# Designing a minibinder against a nucleotidyltransferase domain

The target is a nucleotidyltransferase domain-containing protein from Halorhodospira, and the binder is an 81-residue helical minibinder. Every structure and every outcome on this page is computed; none has been measured.

Target sequence: MAETPAKPQHNSNYQRLRTQRAQAARDRVLPLAHEALGRLQKLGVEARVTGSLARGTFHERSDVDFLIIRLPDEELRYRLERVIEETMDGIPFDVVYLDEVSHPELRRRFLEAARDRSNLA

Starting binder sequence: ESEEERRKLAKRLRKLIRIFKKYWKQLKDEGNFDDRAVDQFIEMVERRLERGGLSVEELEELIEEYDRVVDRLLREVERRR

The predicted pose of the binder on its target:
């Protein structure tokens, strides 16, 4: 047990591996999120991405959070969620409908945190 | 009737808590927020919804408490800016 790697070195390697895994997860997910937003736009659905992907803190165990700002038709709820599911290729996601966020200030904060397709980098 | 109203309120509260939990997680990850009362409220509501059997009156009271908790948290967030 005297050969256990030094705690500082182990933490340093852990941080580097964690950063690499998070970047790899982001690189895989970003194109899929972009495509999902594009497909939603074609349906007339106004949507953005929020959460860790929008903040730049996405990692391999994160889910992708979609914020649905406007639906032209309530019947699209099932369709848009299926479109997202098919596009995300097994990556966990969640859908928040802005009109279900009843608190006005909370709605504003969700909108502030969200990135549309052109601003999601 | 009353059962239909109960189901609608429970579904609404589940959505409200799920949405709030996501916002709360974002705050904890980004802003060094840690508030045990918010954690306890979310856990209590989730436990009650999982157990089931809440009346319309109880659900309405929880939704009102949710509004107060959200208001309190958002004021704290603004105060720290």
């Amino acid at each position: 047990m005297a050969e256990t790697p030094a705690k500082p070195q182990h933490n340093s390697n852990y941080q580097r591996l964690r950063t690499q895994r998070a970047q790899a997860a982001r690189d895989r997910v970003l194109p899929l999120a972009h495509e999902a937003l594009g497909r939603l736009q074609k349906l007339g659905v106004e949507a953005r991405v929020t959460g860790s992907l929008a903040r730049g803190t996405f990692h391999e165990r994160s889910d992708v959070d979609f914020l649905i700002i406007r639906l032209p038709d309530e019947e699209l709820r099932y369709r848009l969620e299926r479109v997202i599911e098919e596009t995300m290729d097994g990556i966990p996601f969640d859908v928040v409908y802005l009109d279900e966020v009843s608190h006005p200030e909370l709605r504003r904060r969700f909108l502030e945190a969200a990135r549309d397709r052109s601003n999601l980098a | 009737e009353s059962e239909e109203e109960r189901r609608k309120l429970a579904k609404r509260l589940r959505k409200l808590i799920r949405i709030f939990k996501k916002y709360w997680k974002q705050l904890k990850d980004e802003g060094n927020f840690d508030d045990r009362a918010v954690d306890q409220f979310i856990e209590m509501v989730e436990r009650r919804l999982e157990r089931g059997g809440l009346s319309v009156e109880e659900l309405e009271e929880l939704i009102e408490e949710y509004d107060r908790v959200v208001d309190r948290l958002l004021r704290e967030v603004e105060r720290r800016r």

The site poses a mixed chemical problem. One part of the target is acidic, with D63, D65 and D94 close together and E100 nearby. A greasy part is formed by V96, V101, L106 and F110. Basic residues, R55 and R109, lie towards the edges, with E105 and H103 among them. A binder has to put positive charge, negative charge and hydrophobic surface each in its proper place.

The starting binder does this with two helices. On helix 1, K15 pairs with target E100, R18 and K22 face the acidic residues, I19 and Y23 cover the greasy part, and Q26, D29 and E30 meet R55. On helix 3, V70, D71, L74, V77 and E78 run along H103, E105, L106 and R109. Each trial below applies its changes to the working design, the best one so far.

## Trial 1: Y23L + Q26T

For Y23L + Q26T, the model expects binding to fall. Both positions are on helix 1. In the working design, Y23 lies against target L106, R109 and F110, while Q26 rests on R55. The variant is not placed confidently, so its new contacts can't be read. Leucine is greasy but lacks tyrosine's aromatic ring, which probably costs some cover over L106 and F110. The trial doesn't separate the two changes, and the working design stays as it is.

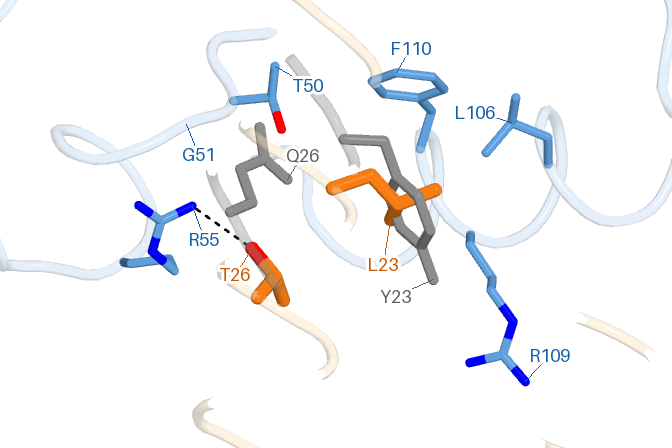
Close-up of Y23L and Q26T, with old side chains gray, new ones orange, and target residues including R55, L106, R109 and F110 blue. Dashes in these pictures mark polar contacts in a single prediction; the discussion ignores those that don't recur across predictions.

## Trial 2: K22G + Y66F

A change is made to the binder: K22G + Y66F. The predicted outcome for binding is a steep decline. K22, on helix 1, forms salt bridges with target D65 and D94. Y66, on helix 3, only grazes L106. Glycine has no side chain, so it cannot offer a charge to the two aspartates, and that is the likelier source of the loss. The model finds no reliable placement for the variant, and the changes are dropped together.

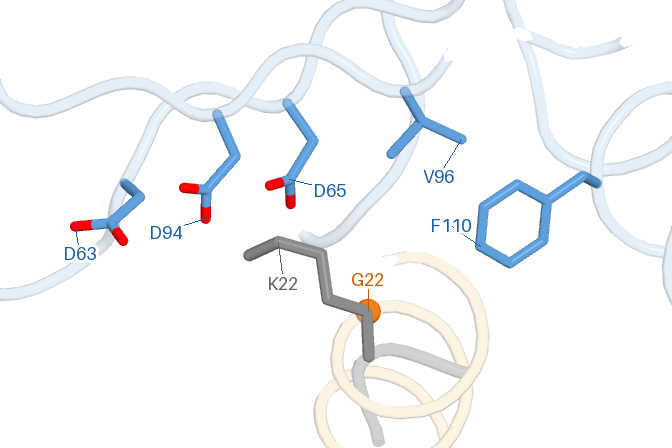
Close-up of K22G, showing the old side chain in gray and target residues D63, D65, D94, V96 and F110 in blue.

## Trial 3: Q26A + V70T

Change: Q26A + V70T. Predicted effect on the binder's hold on the target: neither tighter nor looser. On helix 1, A26 still rests against target R55, as Q26 did. On helix 3, T70 still touches H103, as V70 did. With the same neighbors met on both sides, an even result is unsurprising; it suggests that neither spot depends closely on the original side chain. The working design keeps Q26 and V70.

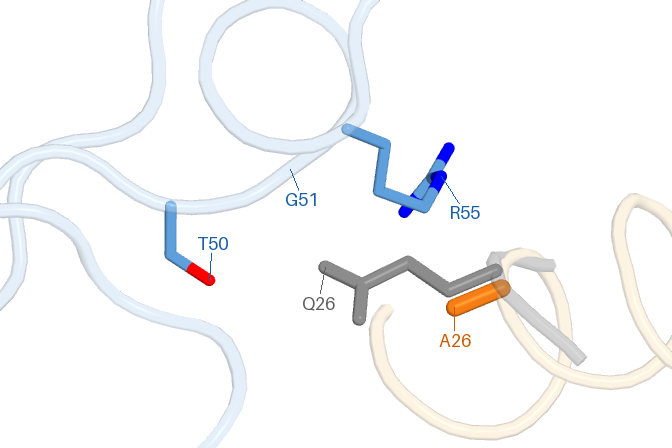
Close-up of Q26A, with the old side chain gray, the new one orange, and target residues T50, G51 and R55 blue.

## Trial 4: Q26N + D29E + E30A

For Q26N + D29E + E30A, the model expects binding to rise. All three positions are on helix 1, near target R55. N26 makes only light contact with G51, R55 and D65, where Q26 sat more firmly on R55. E29 keeps the salt bridge to R55 that D29 had. A30 still touches R55 but gives up the salt bridge made by E30. On paper these contacts look weaker, so they don't explain the gain, and none of the three changes can be credited alone. All three are carried forward.

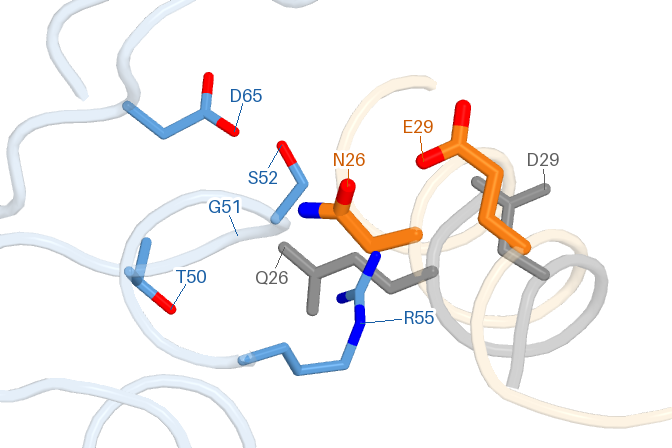
Close-up of Q26N and D29E, with old side chains gray, new ones orange, and target residues T50, G51, S52, R55 and D65 blue.

## Trial 5: K15M + L74A

A change is made to the binder: K15M + L74A. The predicted outcome for binding is a decline. On helix 1, K15 pairs with target E100; M15 still rests against E100 but has no charge to pair with it. On helix 3, L74 covers E105 and L106, while A74 reaches only E105. E78 also moves out of its uncomfortable closeness to E105, which does not rescue the design. The smaller alanine probably leaves L106 less well covered, though the trial can't divide the loss between the two changes. Neither is kept.

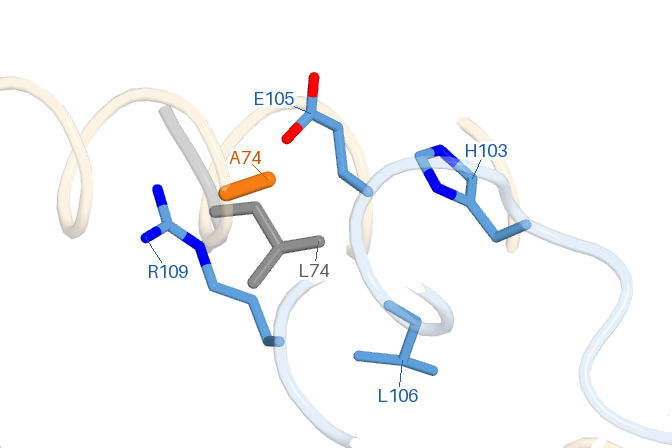
Close-up of L74A, with the old side chain gray, the new one orange, and target residues H103, E105, L106 and R109 blue.

## Trial 6: K22R + D67L + E78Q

Change: K22R + D67L + E78Q. Predicted effect on the binder's hold on the target: much looser. K22 now forms salt bridges with target D63 and D65. On helix 3, D67 only brushes H103, and E78 pairs with R109 despite sitting near the like-charged E105. Arginine keeps the positive charge at 22, so lost charge there is not the explanation. Glutamine at 78 is neutral and can't form a salt bridge with R109, which may contribute. The variant has no trustworthy placement, and the working design stands.

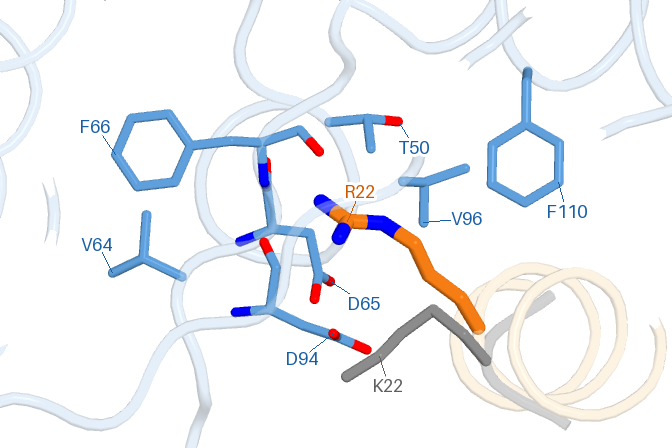
Close-up of K22R laid onto the earlier design's pose, with the old side chain gray, the new one orange, and target residues including D65, D94, V96 and F110 blue.

## Trial 7: V70Y + V77W

For V70Y + V77W, the model expects binding to fall sharply. Both positions are on helix 3. V70 sits against target H103, and V77 has only a slight contact with R109. Each valine gives way to a much larger aromatic residue, and the model can't settle the variant on the target. Crowding is a reasonable inference, but which of the two side chains causes it remains open. Both valines stay.

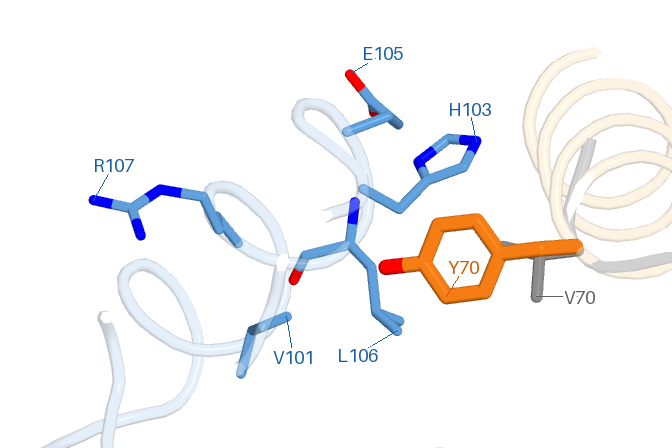
Close-up of V70Y laid onto the earlier design's pose, with the old side chain gray, the new one orange, and target residues V101, H103, E105, L106 and R107 blue.

## Trial 8: I19V + K22L

A change is made to the binder: I19V + K22L. The predicted outcome for binding is a decline. Both positions are on helix 1. V19 keeps I19's contacts with target V96, V101 and F110 but loses the one with E100. L22 touches D65 and V96, yet the salt bridges from K22 to D63 and D65 are gone. A neutral, greasy side chain can't answer the charge of those aspartates, which probably matters here; the slightly smaller residue at 19 may add to it. The working design is unchanged.

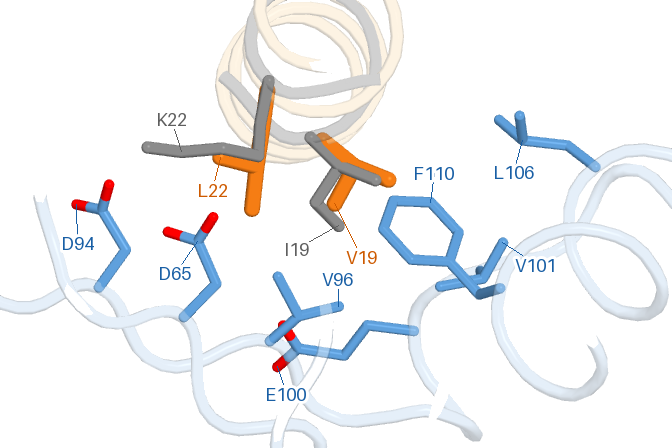
Close-up of I19V and K22L, with old side chains gray, new ones orange, and target residues including D65, D94, V96, E100 and F110 blue.

## Trial 9: D71S + R81Q

Change: D71S + R81Q. Predicted effect on the binder's hold on the target: tighter. On helix 3, S71 keeps the hydrogen bond to target H103 that D71 made. At the binder's C-terminal end, R81 sits near the like-charged R109 while pairing with E112; Q81 gives up that pair and hydrogen-bonds to R109 instead. V70 also gains contact with L106. Removing a positive charge from beside R109 probably helps, though the two changes arrive together. Both become part of the working design.

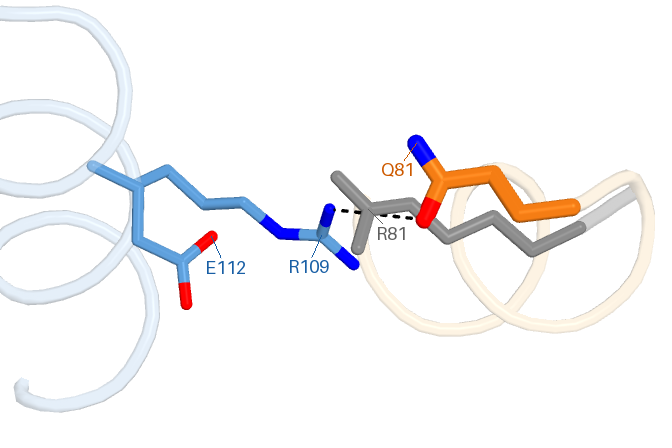
Close-up of R81Q, with the old side chain gray, the new one orange, and target residues R109 and E112 blue.

## Trial 10: Y23K + L74A

For Y23K + L74A, the model expects binding to fall steeply. Y23 on helix 1 covers target L106, R109 and F110, and L74 on helix 3 covers E105 and L106. The two meet at L106 from different helices. Lysine brings a positive charge to a greasy patch beside R109, and alanine offers less surface, so both changes plausibly hurt. The variant's placement is too uncertain to show how. Y23 and L74 remain.

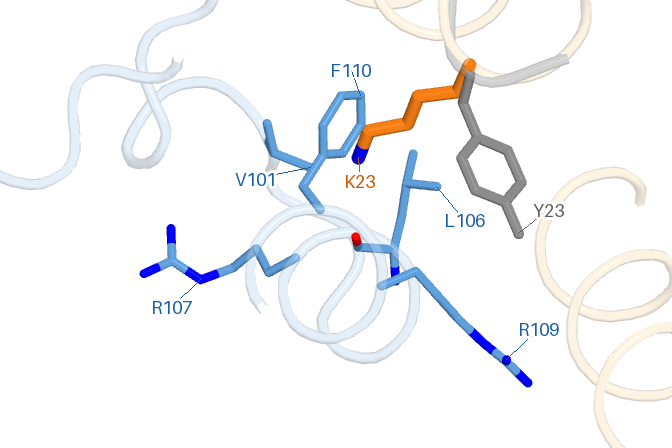
Close-up of Y23K laid onto the earlier design's pose, with the old side chain gray, the new one orange, and target residues including L106, R109 and F110 blue.

## Trial 11: R18Y + Y23R

A change is made to the binder: R18Y + Y23R. The predicted outcome for binding is a severe decline. Both positions are on helix 1. R18 lightly touches target D94, V95 and E100, while Y23 holds its place over L106, R109 and F110. The pair moves positive charge away from the acidic residues and towards R109, the reverse of what the local charges invite. That is a likely reason, but the model gives no dependable pose to confirm it. The working design stays put.

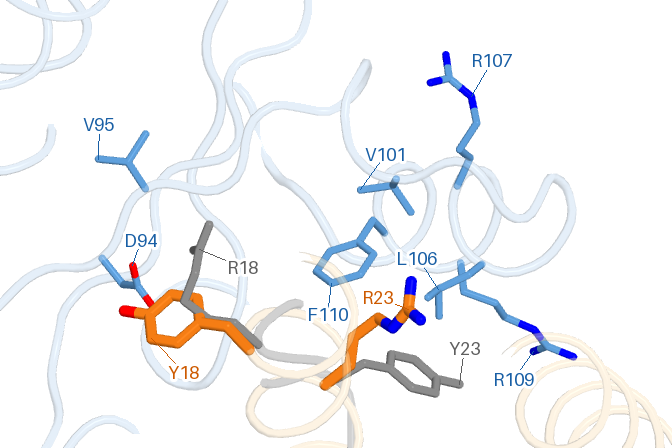
Close-up of Y23R and R18Y laid onto the earlier design's pose, with old side chains gray, new ones orange, and target residues including D94, V95, L106, R109 and F110 blue.

## Trial 12: R12G + I19K + Q81M

Change: R12G + I19K + Q81M. Predicted effect on the binder's hold on the target: far looser. R12 on helix 1 has no lasting contact with the target. I19, on the same helix, sits against V96, E100, V101 and F110, and Q81 hydrogen-bonds to R109. Placing a charged lysine among V96, V101 and F110 is the most obvious fault, though the other changes may share it. No clear pose emerges, and nothing is carried forward.

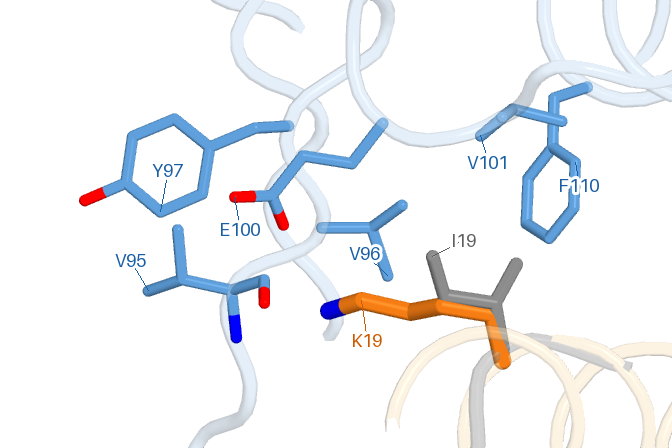
Close-up of I19K laid onto the earlier design's pose, with the old side chain gray, the new one orange, and target residues including V96, E100, V101 and F110 blue.

## Trial 13: K22E + L74Q

For K22E + L74Q, the model expects binding to fall heavily. K22 on helix 1 now forms salt bridges with target D63, D65 and D94; L74 on helix 3 lies against E105 and L106. Glutamate puts a negative charge where three aspartates already gather, so repulsion is the likely main cost. Polar glutamine is also a poorer partner for L106 than leucine. The variant can't be positioned confidently, and the working design keeps both residues.

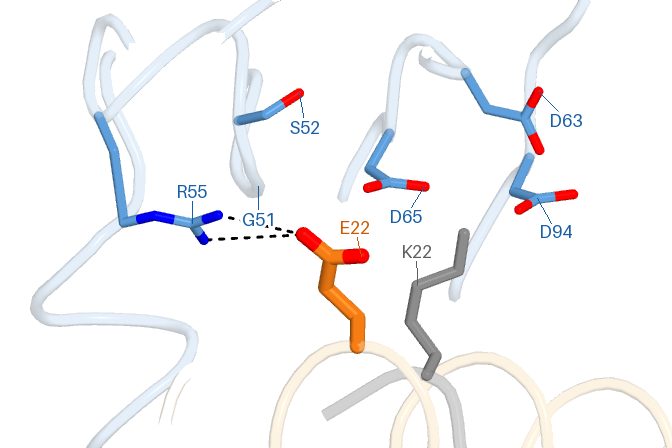
Close-up of K22E, with the old side chain gray, the new one orange, and target residues including R55, D63, D65 and D94 blue.

## Trial 14: K15I + F33P

A change is made to the binder: K15I + F33P. The predicted outcome for binding is an improvement. On helix 1, I15 still rests against target E100 but loses the salt bridge K15 made. R18 now forms one with E100 instead, and N26 gains a hydrogen bond to D65, while Q81 loses its bond to R109. Position 33 lies in a loop and has no steady contact before or after. With R18 answering E100, a charge at 15 seems dispensable. Whether F33P helps is unresolved. Both changes join the working design.

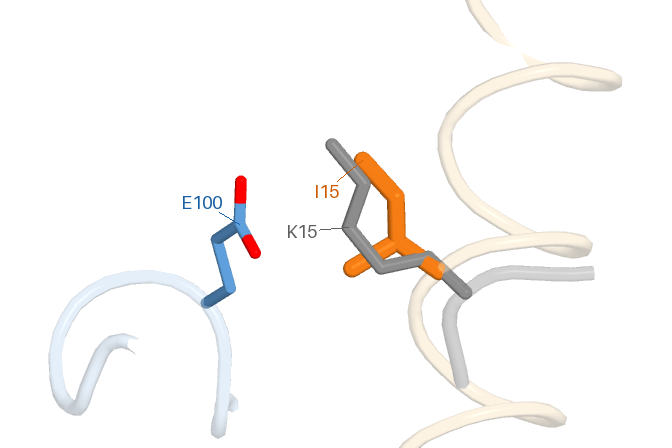
Close-up of K15I, with the old side chain gray, the new one orange, and target residue E100 blue.

## Trial 15: S55T + E61R

Change: S55T + E61R. Predicted effect on the binder's hold on the target: neither tighter nor looser. S55 is in a loop and E61 is on helix 3, and neither touches the target steadily before or after the change. Even the reversal of charge at 61 makes no difference, which fits positions away from the interface. The working design keeps S55 and E61.

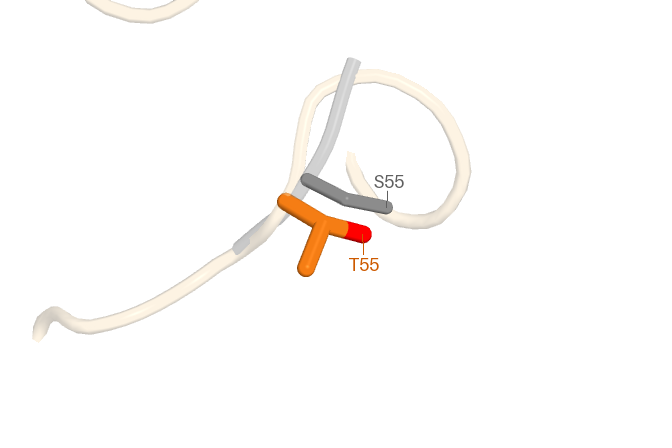
Close-up of S55T, with the old side chain gray and the new one orange; no target residue is close enough to be drawn.

## Trial 16: A30V + V70F

For A30V + V70F, the model expects binding to fall far. A30 on helix 1 rests against target R55, and V70 on helix 3 touches H103 and L106. Both replacements are bulkier, and the model loses confidence in where the binder sits. Crowding at one or both positions is a fair inference, but the trial can't say which. A30 and V70 stay.

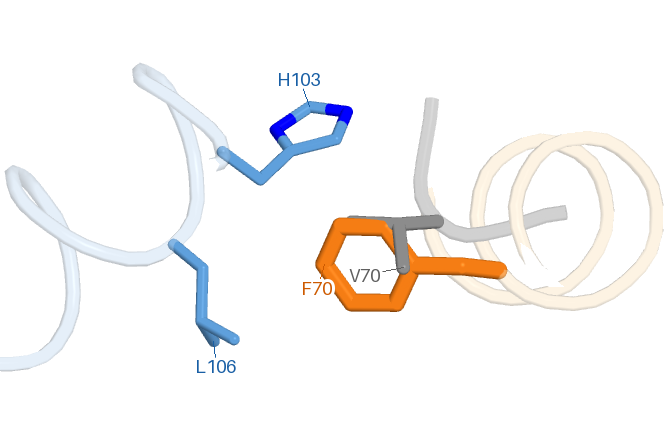
Close-up of V70F, with the old side chain gray, the new one orange, and target residues H103 and L106 blue.

## The final design

The best design is the one formed in trial 14. It carries K15I, Q26N, D29E, E30A, F33P, D71S and R81Q, and is predicted to bind far better than the start.

Final binder sequence: ESEEERRKLAKRLRILIRIFKKYWKNLKEAGNPDDRAVDQFIEMVERRLERGGLSVEELEELIEEYDRVVSRLLREVERRQ

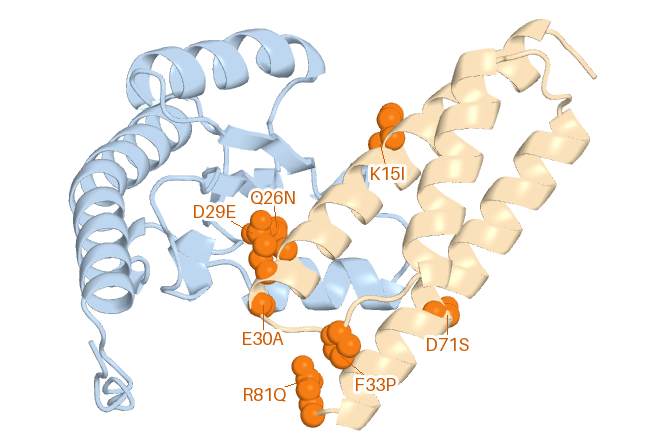
The whole final complex, with the target pale blue, the binder pale orange, and side chains that differ from the start shown as orange spheres.

## What this target wants from a binder

The predictions favor a greasy center on helix 1. I19 covers target V96, V101 and F110, and both valine and lysine there come with losses. Y23 covers L106 and F110 beside R109; leucine, lysine and arginine all fare worse, which favors an aromatic residue. From helix 3, L74 completes the cover over L106, and the trials with alanine or glutamine there all decline. Every one of these trials includes another change, so the case rests on repetition rather than isolation.

Around that center, charge has to match. Lysine at 22 suits the aspartates: glycine, leucine and glutamate all lose, and even arginine appears only in a losing combination, so positive charge alone may not be enough. In the final model, R18 pairs with E100 and K25 with D63. E78 pairs with R109, and its one neutral replacement also sits in a losing trial.

Other positions are more forgiving. Position 15 works as isoleucine once R18 serves E100, and position 26 tolerates alanine and does well as asparagine in company. Serine at 71 keeps the bond to H103. The predictions advise against large aromatics at 70, where threonine holds even, and against added bulk at 30, with the doubt that these changes never came alone. They also caution against negative charge facing the aspartates and positive charge beside R109.